# Fitting an antibody to a LuxR-type helix-turn-helix domain

Arginine and lysine pose a double problem for a binder: their tips are charged, but their long stems are greasy. Both lined the largely helical site considered here, on an HTH LuxR-type domain-containing protein from Streptomyces. Nothing was measured in the lab; all structures and binding effects were computed.

Target sequence: MPCPYQESDDGPLEGPVDLSRLTARERQVLLLLGGGPSNGELSRRLRISERTVKAHISRILIKTGQSTRLQAAMVSALHHDQLCPSPDCRWSLAAGSPPHDPGAGEVSAA

Starting antibody Fv: VH: EVQLQESGPSLVKPSQTLSLTCSVTGDSVTSLAWNWIRKFPGNKLEYMGYIYSNGNTGYNPSLESRISITRDTSKNQYYLQLNSVTTEDTATYFCARGELFEYFDYWGQGTTLTVSS VL: QAVVTQESALTTSPGETVTLTCRSSTGAVIDDGGANWVQEKPDHLFTGLIGGTSNRIPGVPARFSGSLIGDKAALTITGAQTEDEAIYFCALVYGLTWVFGGGTKLTVL

Here is the predicted structure of the unmutated complex.
Amino acid sequence: MPCPYQESDDGPLEGPVDLSRLTARERQVLLLLGGGPSNGELSRRLRISERTVKAHISRILIKTGQSTRLQAAMVSALHHDQLCPSPDCRWSLAAGSPPHDPGAGEVSAA
Amino acid sequence: EVQLQESGPSLVKPSQTLSLTCSVTGDSVTSLAWNWIRKFPGNKLEYMGYIYSNGNTGYNPSLESRISITRDTSKNQYYLQLNSVTTEDTATYFCARGELFEYFDYWGQGTTLTVSS
Amino acid sequence: QAVVTQESALTTSPGETVTLTCRSSTGAVIDDGGANWVQEKPDHLFTGLIGGTSNRIPGVPARFSGSLIGDKAALTITGAQTEDEAIYFCALVYGLTWVFGGGTKLTVL
């Protein structure tokens, strides 16, 4: 099967995504959306009301040009390296960190 | 420097449509959020709505049935249309730039509209 | 519908610290989108000061700072100057729109 997105510059998303205009709170909400949490989970973790969570998600959709919460979660996953604050984040590498293979990665021939 | 300037009629009759233009220099109307805000007699401000860099629009719910915000990127202008005006729409109308849902930084000088028969 | 309340007038003197406040009728939902502060000088000269509750807009003097005090947003002017005499509006984000307060007239002796 040929790639359904072969002619698209944006893959499965609805256009180019620019994260530079998100507020600090919007970036934090977007980061967490990548894990597929409920509004209740976001509310508890961020210590804000579910109404406020819904408002932030709506603003993220507007700013990223995406139509659905699922698409925002995809933006989060595809751009994790731009969102995650941790400098040693395992998931910020291209394709994710390869599993560590101590036998394959270590040359014992000295 | 970014500059915004409103233009349009100073007098409109009740039931007519108000049309205003914001002319922008020093930045593109596709770069940030471009807003309309009005100031009533008595110094009360009301947010009207925006057009965002990606073309999405949003409006104050109190105006949603009557308002339209559009732009012309080739002229670097954006526009306000307010239908079915009444004397309660008499105000000074401002265009303003800012980051969406965060701040307004540059404002126009405002244009005063009177709605009167 | 939300109402945003500000002091109607405050008086200060050059060199003094003054704090303006901004309260929402919907309670302590200031984190819902943050507070914005704008300054109006004569002839409708509007200038943005603060966004996101505490983020000073580039070019704004360092004497202006934004914060939360309890359930209110606050604008603090540390070392007020005579040119700070103006009307200061607070705007709060609600959902996908803004609600402005009534403005505070600051007089600097």
């Amino acid at each position: 099967m040929p790639c359904p997105y072969q002619e698209s510059d944006d893959g499965p998303l609805e256009g180019p995504v620019d994260l530079s205009r998100l507020t600090a709170r919007e970036r934090q909400v977007l980061l967490l959306l990548g894990g597929g949490p409920s509004n209740g989970e976001l509310s508890r973790r961020l210590r804000i009301s579910e109404r406020t969570v819904k408002a932030h998600i709506s603003r993220i959709l507007i700013k990223t040009g995406q139509s659905t919460r699922l698409q925002a979660a995809m933006v989060s996953a595809l751009h994790h390296d731009q969102l995650c604050p941790s400098p040693d984040c395992r998931w910020s590498l291209a394709a994710g960190s390869p599993p560590h293979d101590p036998g394959a990665g270590e040359v014992s021939a000295a | 420097e970014v500059q915004l300037q409103e233009s349009g009629p100073s007098l409109v009759k009740p039931s007519q449509t108000l049309s205003l233009t914001c002319s922008v220099t020093g930045d593109s109307v596709t770069s940030l959020a471009w807003n309309w805000i009005r100031k009533f007699p008595g110094n009360k401000l009301e947010y009207m709505g925006y057009i965002y860099s990606n073309g999405n629009t949003g409006y104050n719910p109190s105006l949603e049935s009557r308002i339209s915000i559009t732009r012309d990127t080739s002229k670097n202008q954006y526009y306000l249309q307010l239908n079915s005006v009444t004397t309660e729409d008499t105000a000074t109308y401002f265009c303003a730039r800012g980051e969406l849902f965060e701040y307004f930084d540059y404002w126009g000088q405002g244009t005063t509209l009177t709605v009167s028969s | 519908q939300a109402v945003v309340t500000q002091e109607s007038a405050l008086t200060t003197s050059p060199g003094e610290t003054v704090t303006l406040t901004c309260r929402s009728s919907t309670g302590a939902v200031i984190d819902d989108g943050g507070a914005n502060w704008v300054q109006e000088k004569p002839d409708h000269l509007f200038t943005g000061l603060i966004g996101g509750t505490s983020n000073r807009i580039p070019g704004v003097p360092a004497r202006f700072s934004g914060s939360l005090i309890g359930d209110k947003a606050a604008l603090t002017i540390t070392g007020a100057q005579t040119e700070d005499e103006a009307i200061y509006f607070c705007a709060l984000v609600y959902g996908l729109t803004w609600v402005f307060g009534g403005g505070t007239k600051l007089t600097v002796l």

Numbering runs sequentially along each chain. Antibody residues are marked heavy or light, and all others belong to the target. Each mutant was built on the current lead, initially the starting Fv, and compared with it.

## Heavy F101L

Heavy F101, in CDR-H3, rested against R59 and I62. Per the model, binding fell sharply with leucine there. The mutant could not be placed reliably on the target, perhaps because leucine lacked the ring's broad, flat surface.

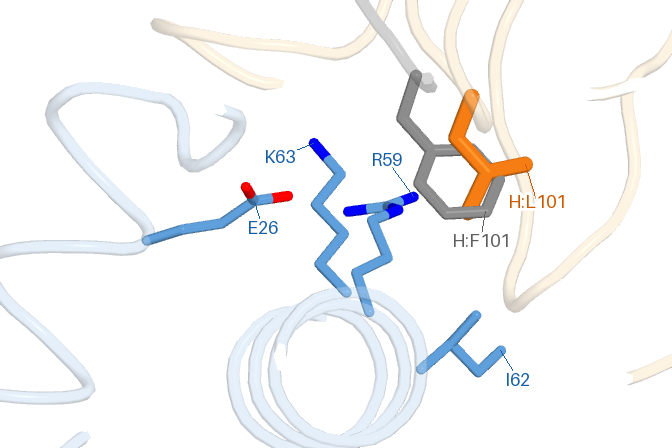
Heavy F101L near E26, R59, I62 and K63, with the old side chain gray, the new one orange and target residues blue. Each close-up shows one of several predicted models, with close polar atoms joined by dashes; only those that persist from model to model count as bonds in the text.

## Heavy Y50W and E102L, light D31Y and D32E

Heavy Y50 grazed I62, heavy E102 lay against T23, and light D31 brushed T52 and H56. Light D32, in CDR-L1, formed salt bridges with R51 and R59 and hydrogen-bonded to T52 and, through its backbone, R59.

Our model estimated that these mutations diminished binding. No dependable pose emerged. Losing two acids beside a basic site may have hurt, but no single change could be blamed.

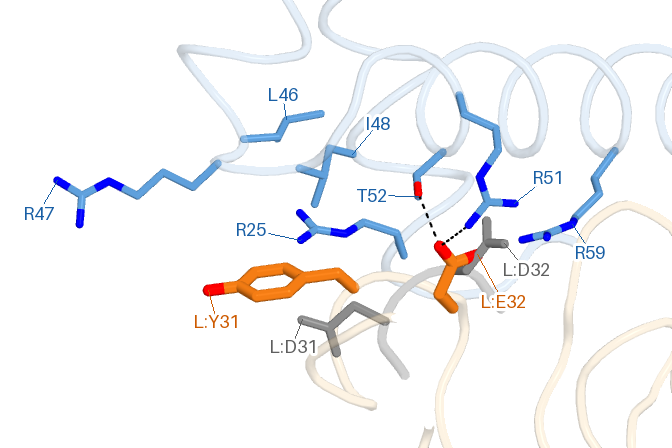
Light D32E and D31Y with surrounding target residues, including R25, R51, T52 and R59.

## Light L96Q

Light L96, in CDR-L3, nestled against S58, R59 and I62. Glutamine appeared highly detrimental to predicted binding and left the pose uncertain. A polar amide was probably a poor partner for isoleucine and an arginine stem.

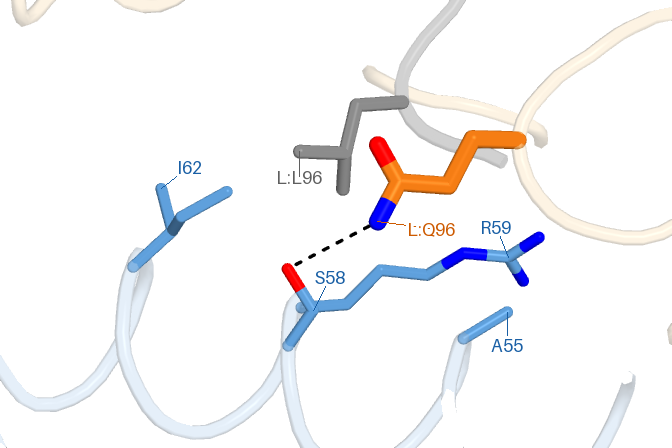
Light L96Q beside A55, S58, R59 and I62.

## Heavy E99W, light D32V, V93E and G95D

Heavy E99 formed a salt bridge with R21, and light D32 with R51 and R59. Light V93 skimmed R59, which also hydrogen-bonded to the backbone of light G95.

This mutant probably bound far worse, and the model found no convincing placement. Removing both salt-bridging acids was a plausible cause, though the mutations were not separated.

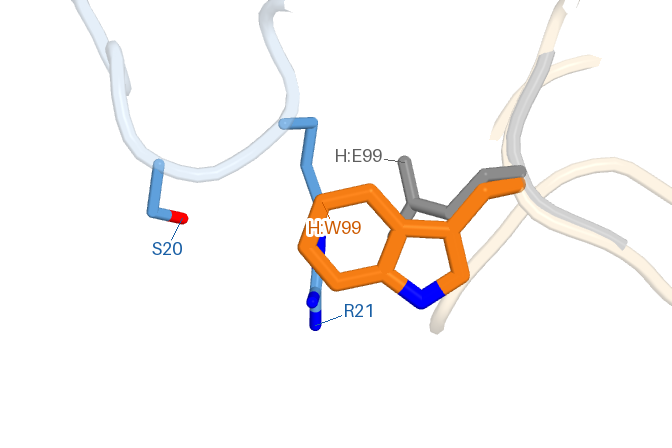
Heavy E99W near S20 and R21, with the mutant laid onto the earlier design's pose.

## Heavy L32K

Heavy L32, in CDR-H1, only brushed R21. Lysine left the antibody about equally potent in the prediction, and the current lead stayed. It made no persistent target contact, suggesting that its charge could avoid the arginine.

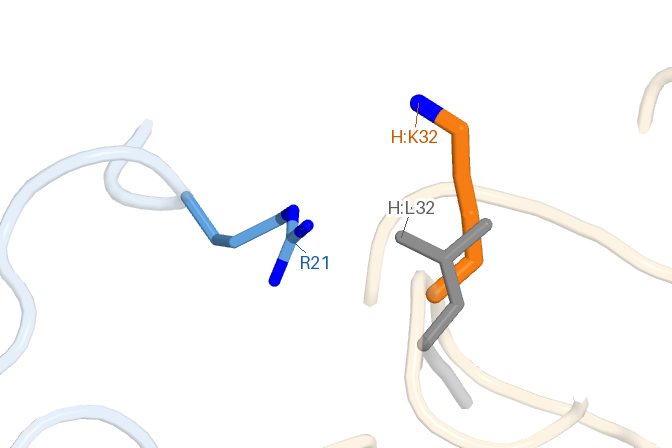
Heavy L32K near R21.

## Heavy S31Y and Y52D, light D32T and V93W

Heavy S31 grazed R21, heavy Y52 leaned on K63, light D32 held its salt bridges, and light V93 skimmed R59. Predicted binding by this mutant trailed far behind the current lead's. With no trustworthy pose, the lost ring, lost charge and added bulk all remained suspects.

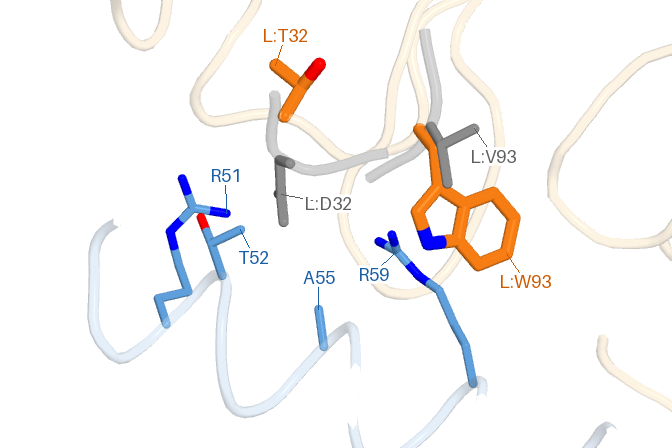
Light D32T and V93W near R51, T52, A55 and R59, with the mutant laid onto the earlier design's pose.

## Heavy S53Y

Heavy S53, in CDR-H2, had no lasting contact with the target. Per the model, tyrosine moved binding upward, and this mutant became the current lead.

The new side chain lay against R21 and hydrogen-bonded to the K63 backbone. Its extra reach apparently outweighed two losses: heavy N56's hydrogen bond to the I62 backbone and heavy L100's packing against K63.

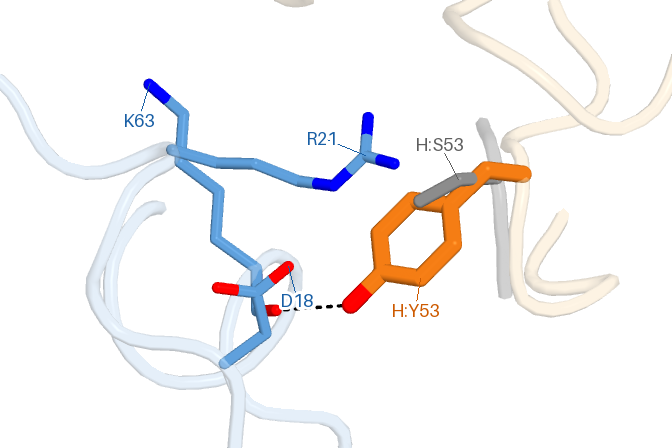
Heavy S53Y with D18, R21 and K63.

## Heavy F101L, again

In the current lead, heavy F101 rested against R59. Our model estimated that leucine diminished binding.

Leucine still reached R59, and heavy L100 gained contact with I62 and K63, but light L96 lost S58. Both tests suggested that the ring suited this spot better, perhaps because aromatic faces pair well with arginine.

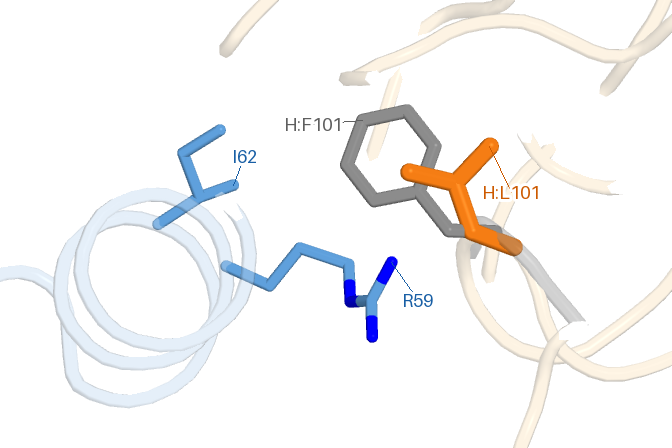
Heavy F101L beside R59 and I62.

## Heavy L32D

Heavy L32 still sat at the fringe of R21. Aspartate appeared detrimental to predicted binding.

It formed no salt bridge. Heavy F101 gained contact with K63, but heavy Y53 and N54 lost their hydrogen bonds to the target backbone. The acid may have unsettled neighboring CDR-H2.

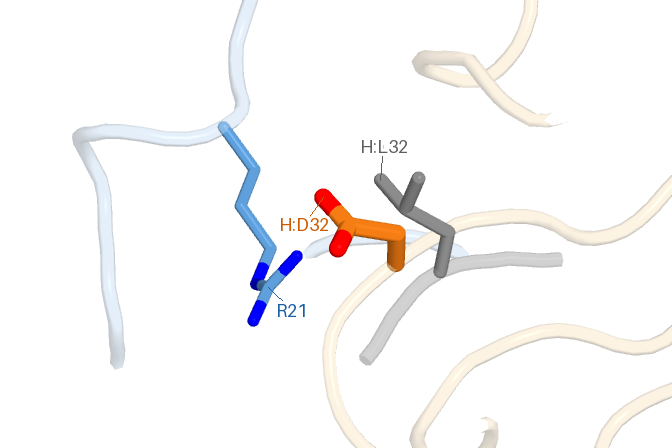
Heavy L32D near R21.

## Heavy L32D and Y52F, light D31N and L96Y

Heavy L32 brushed R21, while heavy Y52 covered I62 and K63. Light D31 grazed R25, H56 and R59, and light L96 met S58 and I62.

The mutant probably bound much worse, and its pose was unresolved. Heavy L32D had already scored poorly alone, but the other mutations' shares were unknown.

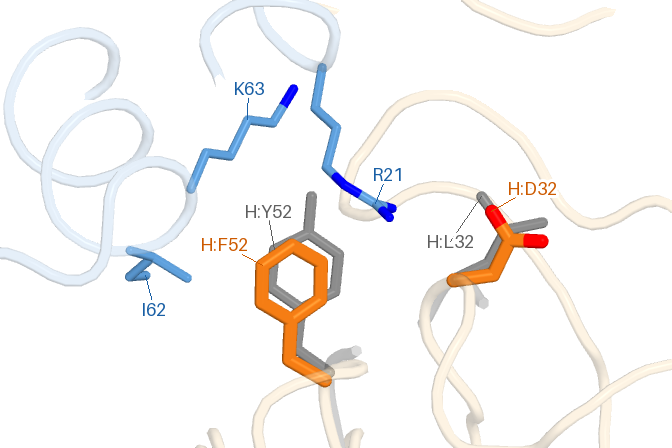
Heavy Y52F and L32D near R21, I62 and K63, with the mutant laid onto the earlier design's pose.

## Light I30W

Light I30, in CDR-L1, did not consistently reach the target. Tryptophan left predicted potency about equal and was not kept. It made no regular contact either, so its bulk presumably had nothing to engage.

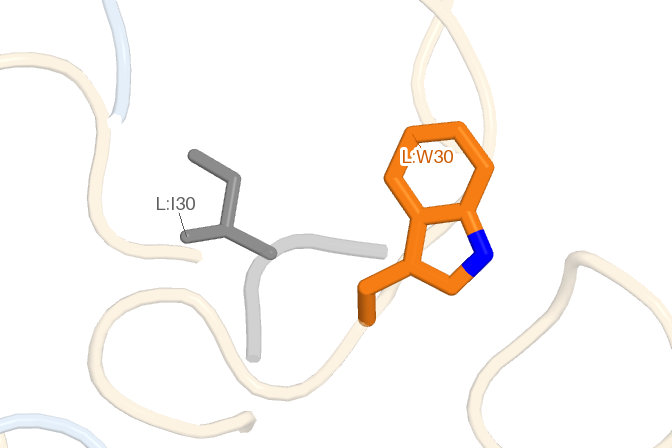
Light I30W, with the old binder laid onto the new pose and no target residue close enough to draw.

## Heavy L32K and T57I, light G33Q and W98L

Of these positions, only heavy L32 reached the target, grazing R21. Predicted binding surpassed that of the current lead, and all four mutations were carried forward.

The pose shifted and light D32 gained packing against T52, yet the new side chains made hardly any contact. The effect may have been indirect; the contacts neither explained it nor singled out a mutation.

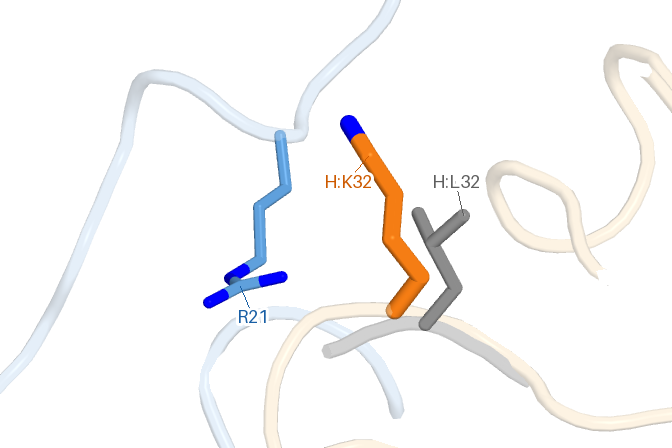
Heavy L32K, one of the four mutations, near R21.

## Light D32Y

Light D32 now formed a salt bridge with R25, lay against T52 and H56, and hydrogen-bonded to H56. Per the model, tyrosine moved binding downward.

It touched A55, H56 and R59 and hydrogen-bonded to R59, while heavy N56 and light V93 also gained contacts. However, the salt bridge vanished, as did backbone hydrogen bonds from heavy L100 to K63 and light G95 to R59. The added contacts apparently could not replace a short, well-placed acid.

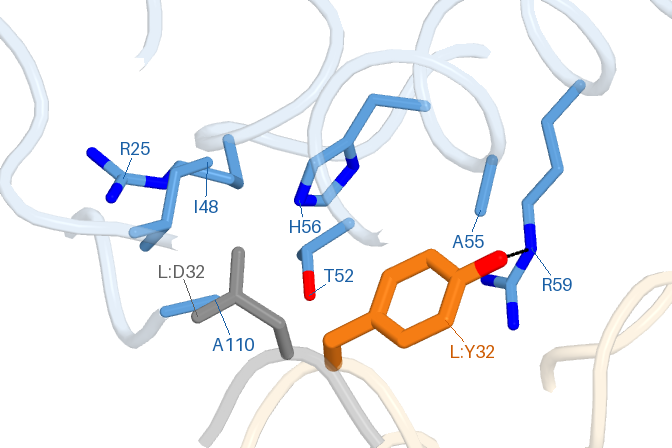
Light D32Y among target residues including R25, T52, A55, H56 and R59.

## Heavy Y53L

Heavy Y53 lay against R21 and hydrogen-bonded to the K63 backbone. Our model estimated that leucine left binding about unchanged, so tyrosine stayed.

Leucine kept the R21 contact without the hydrogen bond. Heavy L100 traded its backbone bond to K63 for packing against I62 and K63, and heavy K32 came close to the like-charged R21. Taken with the earlier serine, this suggested that reaching R21 mattered more than having a ring.

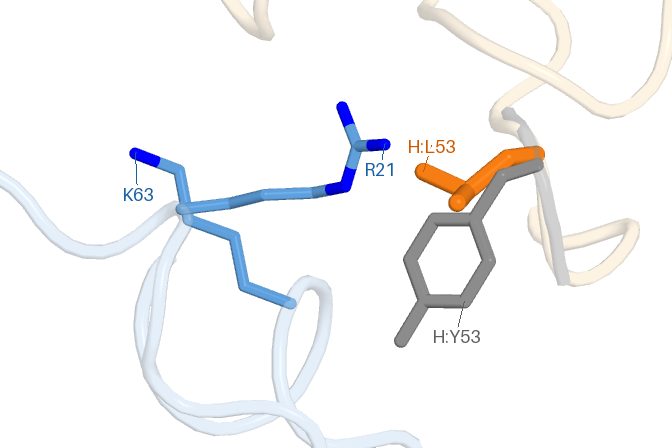
Heavy Y53L with R21 and K63.

## Heavy E102D

Heavy E102, in CDR-H3, touched T23, hydrogen-bonded to its backbone and formed a salt bridge with K63, but sat near the like-charged E26. Aspartate appeared beneficial to predicted binding and was kept.

It gave up T23, retained the salt bridge and remained near E26. Heavy L100 lost its backbone bond to K63 but settled against R59, I62 and K63. The shorter acid may have let the loop fit more snugly.

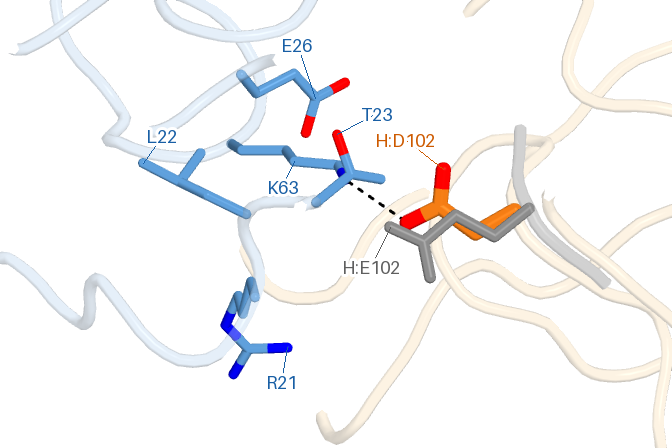
Heavy E102D with R21, L22, T23, E26 and K63.

## What this target wants from a binder

The best design carried heavy L32K, S53Y, T57I and E102D with light G33Q and W98L. It was predicted to bind far better than the starting Fv, with a confidently modelled interface.

Final sequence: VH: EVQLQESGPSLVKPSQTLSLTCSVTGDSVTSKAWNWIRKFPGNKLEYMGYIYYNGNIGYNPSLESRISITRDTSKNQYYLQLNSVTTEDTATYFCARGELFDYFDYWGQGTTLTVSS VL: QAVVTQESALTTSPGETVTLTCRSSTGAVIDDQGANWVQEKPDHLFTGLIGGTSNRIPGVPARFSGSLIGDKAALTITGAQTEDEAIYFCALVYGLTLVFGGGTKLTVL

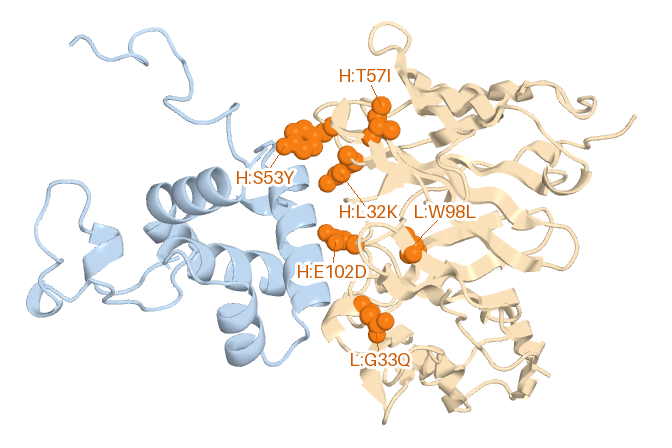
The final complex, with the target pale blue, the antibody pale orange and side chains that differ from the start as orange spheres.

The predictions favored a hydrophobic core over R59, I62 and K63: an aromatic ring at heavy 101 and leucine at light 96, accompanied by heavy Y52 and L100. Heavy 53 needed enough side chain to reach R21, and either tyrosine or leucine served.

Around that core, the favored design paired heavy E99 with R21, light D32 with R25, and heavy D102 with K63, where aspartate was preferred to glutamate. Heavy S31, heavy N54 and light G95 added hydrogen bonds, though these were never tested individually.

The predictions argued against shrinking heavy F101 to leucine, putting polar glutamine at light 96, trading light D32 for tyrosine, or placing aspartate at heavy 32 simply because an arginine lay nearby.